# A nanobody against an Enterococcus DUF4649 protein

The target is a DUF4649 domain-containing protein from Enterococcus, possibly shown as just one of its domains: MLEIHYLKNGSKEIATVESPERFLASQYLEVPPFEDHYPVEEVFLDGKRITLRDRTISGLFNYLNTK

The starting binder is a nanobody (VHH): QVQLVESGGGLVQAGGSLRLSCAASGNTSNTLSMGWYRQTPGSQRELVATIENAFSGSAGNTNYVDSVKGRFTISGDNAKNTVYLQMSSLKPEDTAVYYCNLERYLSGYGITIMYWGQGTQVTVSS

This is the structural model for those sequences.
């Protein structure tokens, strides 16, 4: 269970995605559910906090895609 | 895309009443719940009330934090895509910014998103 706290045009949103694989697959769509530039405030994977060097959706994508 | 607009906040004397409104616009299909949270400076945002199936034609399940039970009532108006918080017997400790929340499921993606309004200030004077 991936939980993403992000900002969309300054407004806080929290998304829950079933798995990192589901998140990665969703970002390959022609119109992804998350835009690459959205700032990411926090991410949890199965309840454990993930620390990102690049605190954006694209930073999260790259983090998850290298594992 | 979902937008939430809160209204109805203001200044009221202890023992008074207010009704908060939250109008939802945009794509609200597959809404799981709506609710109200409140926050004071220096504290985390805390649940006040939730209503499942907020826009159904029948009463959905409601839930309240203990400190507001018997004083606050959450309800929905399907025709207006609006959820209300009726607040009665207000106390100074109810002073906070009140935020509307909507939880929506994106079935094609397996994603749940929580949307938040910008908040409305409620101030209860002694």
């Amino acid at each position: 269970m991936l939980e993403i706290h992000y900002l969309k045009n300054g407004s806080k949103e929290i998304a829950t995605v079933e798995s990192p694989e589901r998140f990665l697959a969703s970002q390959y769509l022609e119109v992804p559910p998350f835009e690459d530039h959205y700032p990411v405030e926090e991410v949890f994977l199965d309840g454990k906090r993930i620390t990102l060097r690049d605190r954006t959706i694209s930073g999260l994508f790259n983090y998850l895609n290298t594992k | 895309q979902v937008q939430l607009v809160e209204s109805g906040g203001g200044l009221v004397q202890a023992g008074g009443s207010l009704r908060l409104s939250c109008a939802a616009s945009g794509n609200t299909s597959n809404t799981l719940s709506m609710g109200w949270y409140r926050q004071t400076p220096g504290s985390q945002r805390e649940l006040v009330a939730t209503i499942e199936n907020a826009f159904s034609g029948s009463a959905g399940n409601t839930n309240y934090v203990d400190s507001v039970k018997g004083r606050f009532t959450i309800s929905g108006d399907n025709a207006k895509n609006t959820v209300y918080l009726q607040m009665s017997s207000l106390k100074p400790e109810d002073t906070a910014v009140y935020y509307c929340n909507l939880e929506r499921y994106l079935s094609g993606y397996g994603i749940t998103i929580m949307y938040w309004g910008q908040g409305t200030q409620v101030t209860v004077s002694s």

Numbering runs sequentially along each chain rather than following an antibody scheme. All structures and outcomes here are computed, with effects on binding inferred from models of the complex rather than measured.

The site combines a target strand, K12 to V17, with a hydrophobic patch around L29, P33 and F34. The binder reaches both through CDR3. Its T112 and M114 form backbone hydrogen bonds with target T16 and I14, while its I113 and Y115 rest against target E13. On the patch, binder Y109 meets L29 and P33, and binder I111 meets V17, P33 and F34.

Each trial modifies the reference, the best design so far, and is compared with it.

## Trial 1: Y109W and M114Y

Y109W and M114Y together give a predicted loss. The variant has no reliable placement on the target, so neither the old packing at binder position 109 nor the backbone bond at 114 can be confirmed. Both new side chains are bulkier, but the effect cannot be assigned to either.

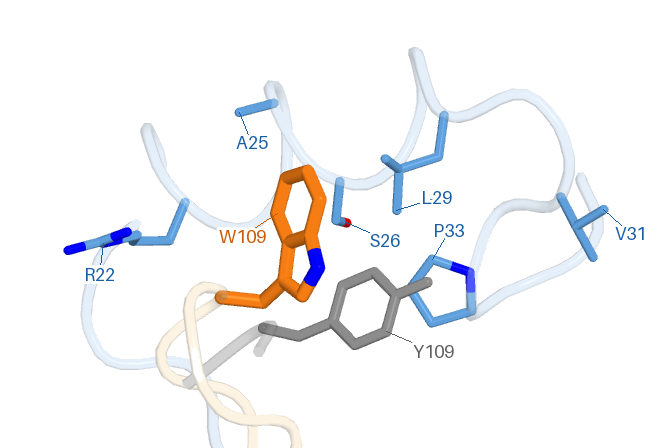
Y109W near target L29 and P33, with the old side chain gray, the new one orange and target residues blue. In every panel, a dashed line is a polar contact in that particular model; the text follows the consensus of the predictions, so the two can differ.

## Trial 2: I111H and T112Q

Combining I111H with T112Q also brings a predicted loss, and the binding position is again uncertain. A polar ring may be a poor substitute for isoleucine against target V17, P33 and F34, though glutamine could contribute too.

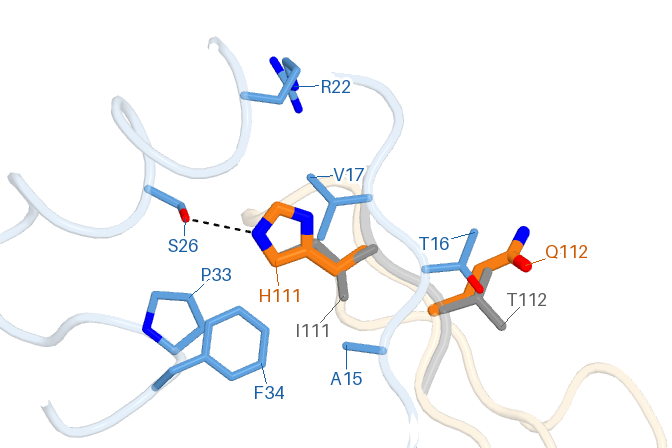
I111H and T112Q with target T16, V17, P33 and F34.

## Trial 3: I111L

I111L alone produces a predicted loss. The model cannot settle on a docked arrangement, although leucine is as hydrophobic as isoleucine. Moving the branch point may alter the fit to target V17, P33 and F34, at least in this sequence background.

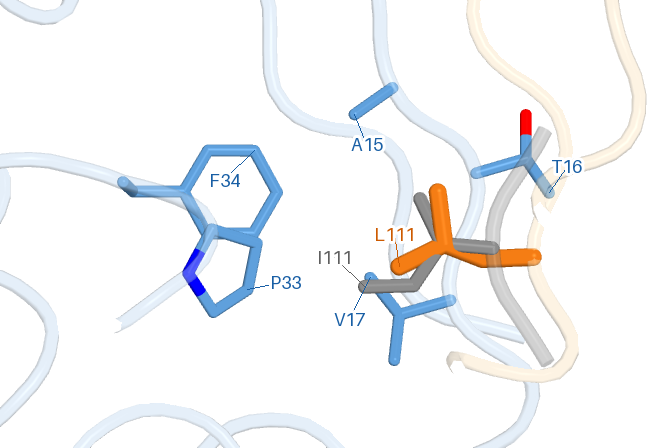
I111L, laid onto the reference's pose, beside target V17, P33 and F34.

## Trial 4: T112R and Y115V

T112R with Y115V yields a predicted gain, and both changes enter the reference. Binder R112 keeps the backbone bond to target T16, and V115 lies against target E13 as the tyrosine did. These unchanged contacts do not explain the gain. Valine's preference for extended strands may help, but the two changes are not separated.

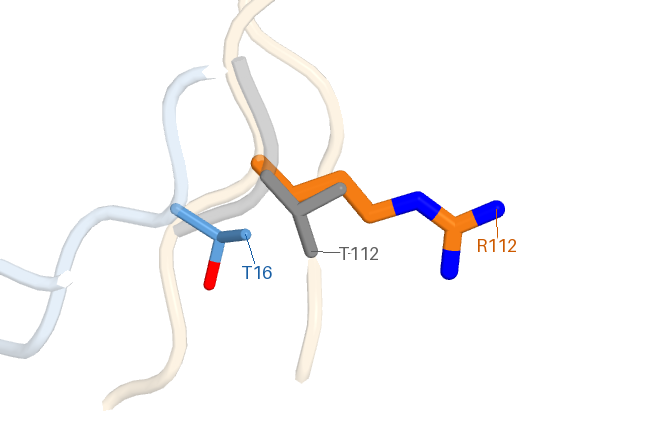
T112R beside target T16.

## Trial 5: Y109V and V115Y

The outcome of Y109V and V115Y is a predicted loss. In the reference, binder Y109 covers target L29, P32 and P33 and forms a hydrogen bond to the backbone of V31. Valine reaches only L29. The restored Y115 still meets target E13, and framework residue W116 gains contact with target K12. Reduced coverage of the patch is a plausible cause, as is undoing Y115V.

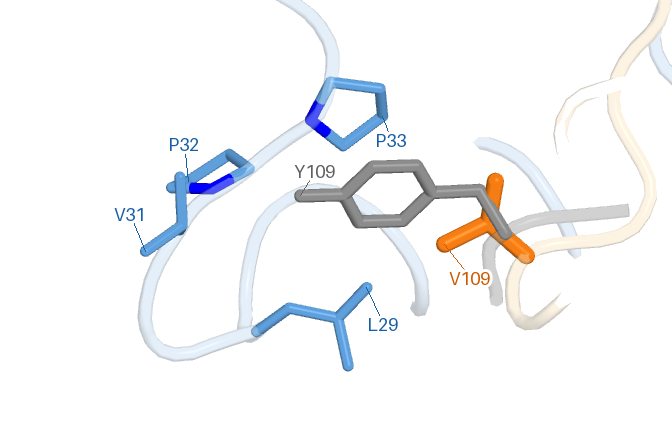
Y109V with target L29, V31, P32 and P33.

## Trial 6: I111L and R112Y

I111L and R112Y leave predicted binding about level, and the reference stands. This time binder L111 retains the contacts with target V17, P33 and F34. Y112 preserves the backbone bond to target T16, and W116 adds one to target K12. Leucine can therefore fit at 111 in some backgrounds.

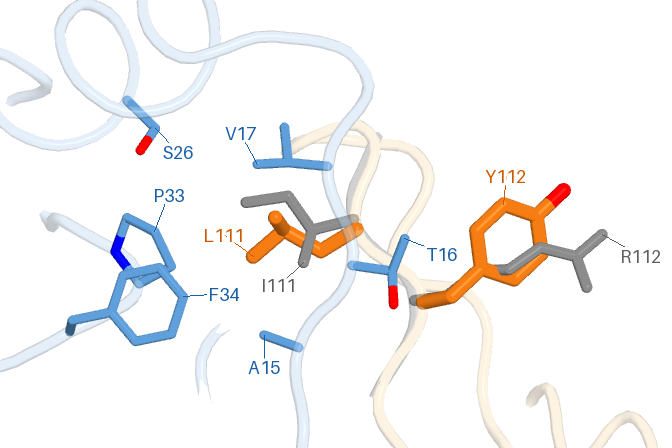
I111L and R112Y with target T16, V17, P33 and F34.

## Trial 7: L106Y, I111L and V115H

A large predicted loss follows L106Y, I111L and V115H. In the reference, binder L106 only grazes target P33, while I111 sits on the patch and V115 against target E13. The variant gives no trustworthy complex in which to follow these contacts, and any of the changes could be responsible.

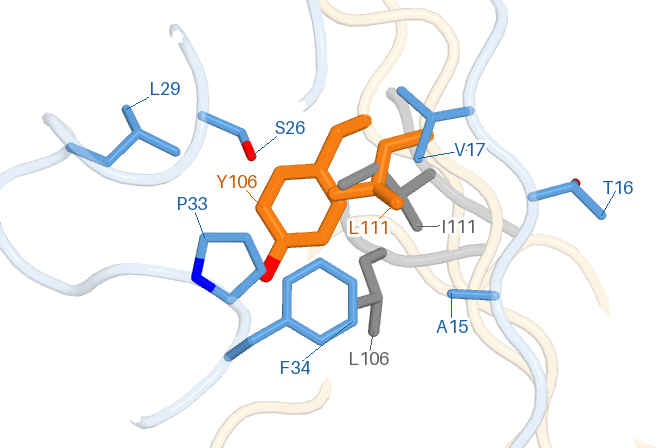
I111L and L106Y near target V17, L29, P33 and F34.

## Trial 8: L106Y, I111L and R112L

L106Y, I111L and R112L likewise cause a large predicted loss, with the binder's placement unresolved. This trial shares L106Y and I111L with the previous one. Since L111 is accommodated in trial 6, suspicion falls on the tyrosine near target P33, or on the pairing, without proving either.

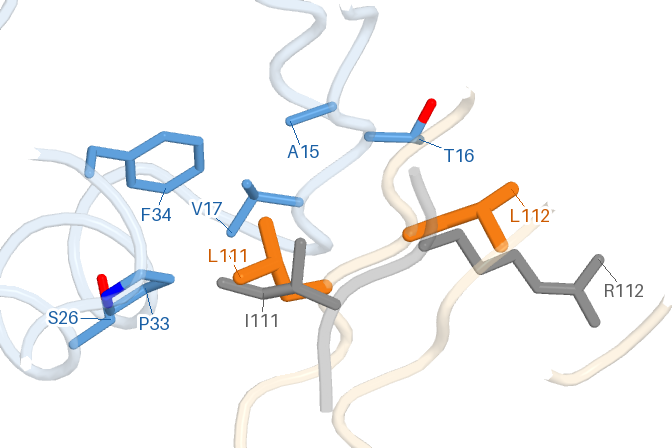
I111L and R112L with target T16, V17, P33 and F34.

## Trial 9: I111K and I113L

With I111K and I113L, the predicted loss is large and no convincing docking emerges. Lysine brings a charge to the position facing target V17, P33 and F34, which is probably costly. Leucine also reshapes the side chain that lay against target E13 and A15, so the blame may be shared.

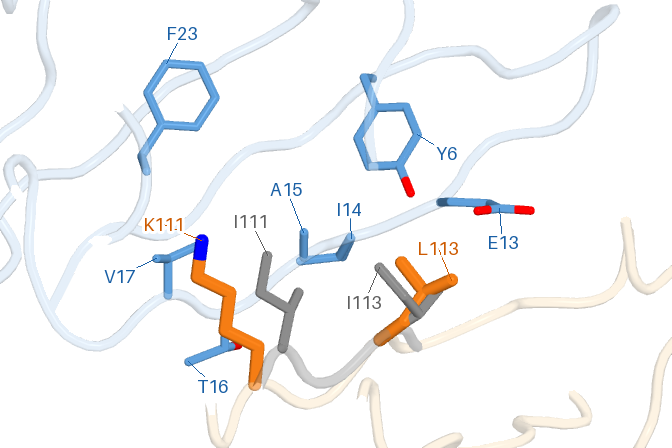
I111K and I113L, laid onto the reference's pose, along target E13 to V17.

## Trial 10: M114D

M114D gives a predicted gain and is carried forward. Binder D114 keeps the backbone bond to target I14, and W116 gains a backbone bond to target K12, extending the strand pairing. That bond also appears in trial 6 without a net gain, so it may be only part of the explanation. A negative charge might suit a region that includes target K8 and K12, but no salt bridge from D114 is seen.

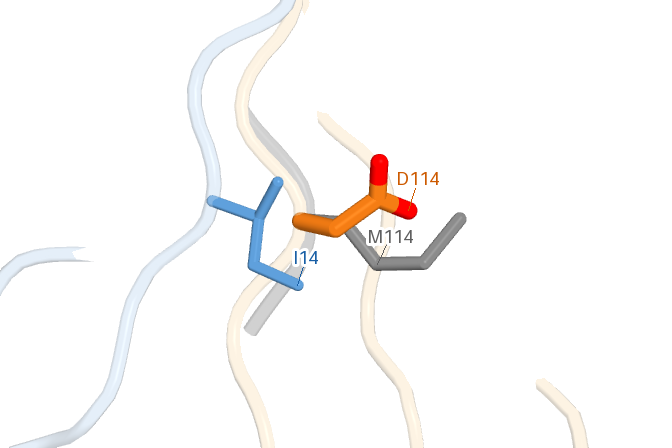
M114D beside target I14.

## Trial 11: I111H

On its own, I111H leads to a large predicted loss. The binder no longer adopts a dependable position. With no accompanying change, the effect belongs to histidine, whose flat, polar ring probably matches target V17, P33 and F34 less well than an aliphatic side chain.

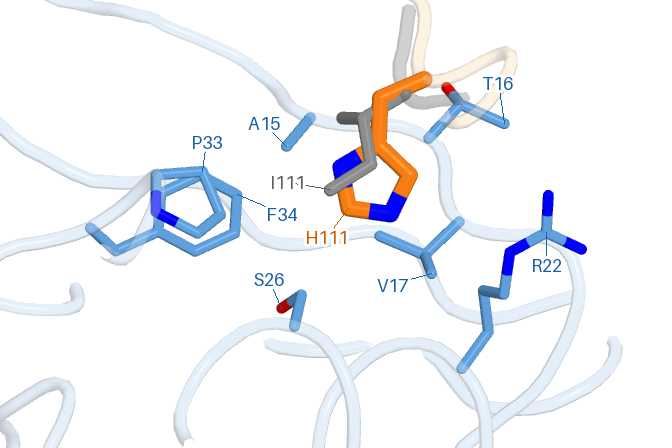
I111H, laid onto the reference's pose, beside target V17, P33 and F34.

## Trial 12: L106A, Y109L and I111V

L106A, Y109L and I111V result in a large predicted loss. Binder V111 keeps the isoleucine's partners, and A106 now lies against target P33. L109 gives up the tyrosine's contacts with target V31, P32 and P33, instead meeting A25, S26 and L29 and forming a backbone hydrogen bond to R22. Binder W116 loses its bond to target K12. Shrinking three side chains together may shift the loop and loosen the end of the strand pairing.

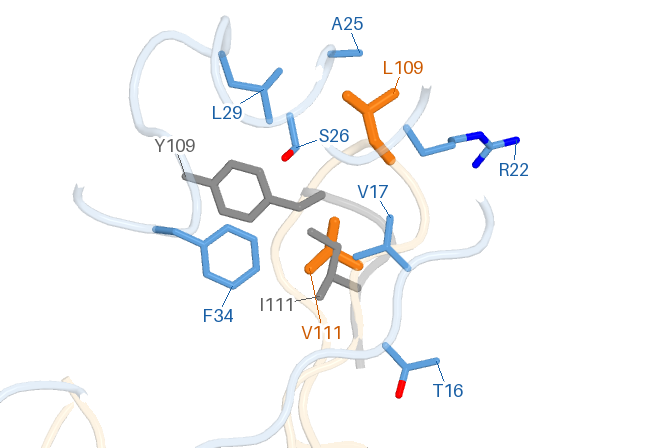
Y109L and I111V with target V17, R22, A25, S26, L29 and F34.

## Trial 13: Y109T, I111L and R112L

The set Y109T, I111L and R112L incurs a large predicted loss. Binder T109 merely brushes target R22 and L29, without the tyrosine's proline contacts or its bond to V31. L111 keeps its partners on the patch. L112 holds the backbone bond to target T16 but lacks the arginine's additional packing there. A small polar residue at 109 is a likely contributor, though it is not isolated.

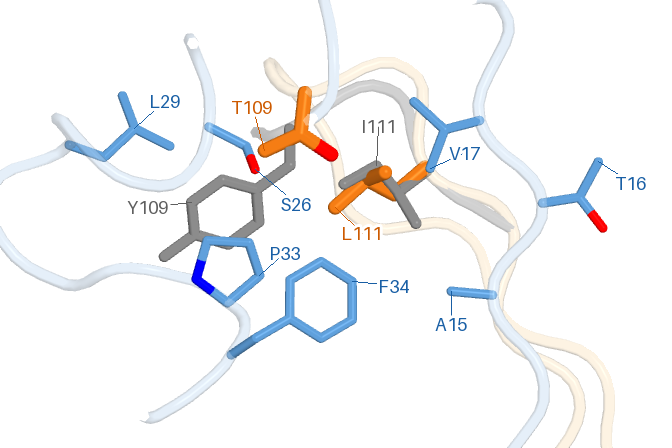
I111L and Y109T near target V17, L29, P33 and F34.

## Trial 14: T28I, Y109L and G110N

T28I, Y109L and G110N deliver a predicted gain, and all three join the reference. Binder L109 rests on target L29 and P33, without the tyrosine's P32 contact or V31 bond. N110 loses the glycine's faint contact with target R22, and I111 no longer touches target P33. Binder position 28, in CDR1, has no consistent target contact before or after.

The contacts do not account for the gain. Replacing glycine may restrain the loop, but that is conjecture. Y109L also appears in trial 12, so its value may depend on its neighbors.

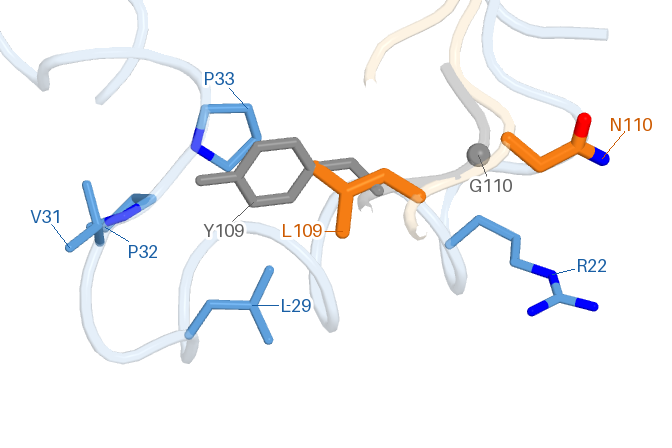
Y109L and G110N with target R22, L29, V31, P32 and P33.

## Trial 15: V115T

V115T makes no appreciable difference to predicted binding and is not kept. Threonine preserves valine's packing against target E13 and adds a hydrogen bond to it. Binder R104 forms a salt bridge with E13 but also approaches the positively charged target K8. Repulsion and the cost of shedding water may offset the new attractions.

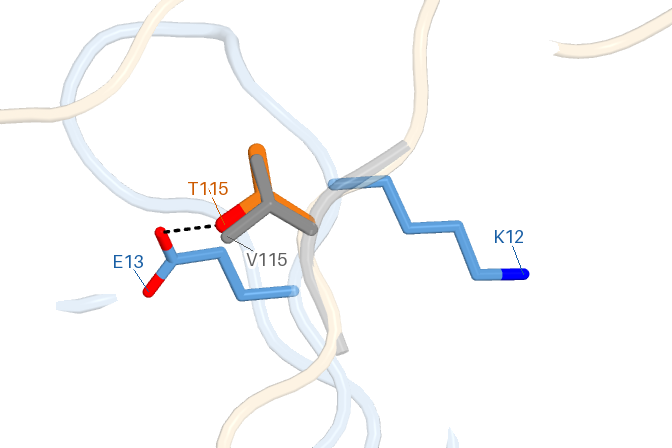
V115T beside target K12 and E13.

## Trial 16: R112G, D114N and V115T

Together, R112G, D114N and V115T give a predicted loss. The backbone bonds to target T16 and I14 persist, but glycine cannot pack against T16 as arginine did. Binder T115 and R104 repeat their interactions from trial 15. Because V115T alone is neutral, the cost probably comes from the flexible glycine, the removal of the charge at 114, or both.

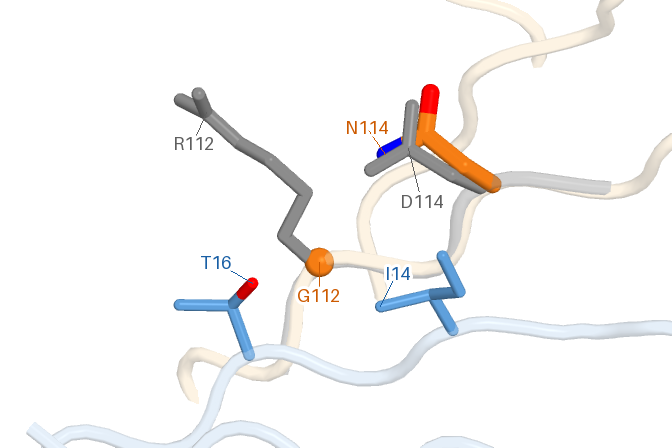
R112G and D114N with target I14 and T16.

## The final design

The best design overall comes from trial 14 and carries T28I, Y109L, G110N, T112R, M114D and Y115V. It shows a large predicted gain over the start, and its modelled interface is moderately confident.

Its sequence is: QVQLVESGGGLVQAGGSLRLSCAASGNISNTLSMGWYRQTPGSQRELVATIENAFSGSAGNTNYVDSVKGRFTISGDNAKNTVYLQMSSLKPEDTAVYYCNLERYLSGLNIRIDVWGQGTQVTVSS

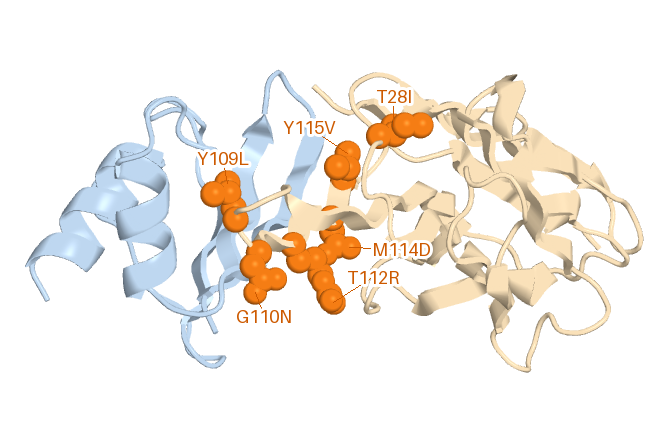
The final complex, with the target pale blue, the binder pale orange and side chains that differ from the start as orange spheres.

## What this target wants

The predictions favor a binder that pairs with the target strand, with backbone bonds from binder 112, 114 and 116 to target T16, I14 and K12. Arginine is favored at 112, where tyrosine is also accommodated alongside I111L. Aspartate is preferred to methionine at 114. Valine and threonine serve about equally at 115, against target E13, and binder W116 adds packing on target I14.

Hydrophobic side chains carry the rest of the modelled interface. Isoleucine is the safest choice at binder 111, against target V17 and F34, while binder I113 meets E13, A15 and F34. At binder 109, tyrosine or, in a suitable loop, leucine spans target L29 and P33.

The predictions weigh most clearly against histidine at 111. With less certainty, because they appear only in combinations, they also disfavor lysine at 111, tryptophan, valine or threonine at 109, tyrosine at 106 and glycine at 112.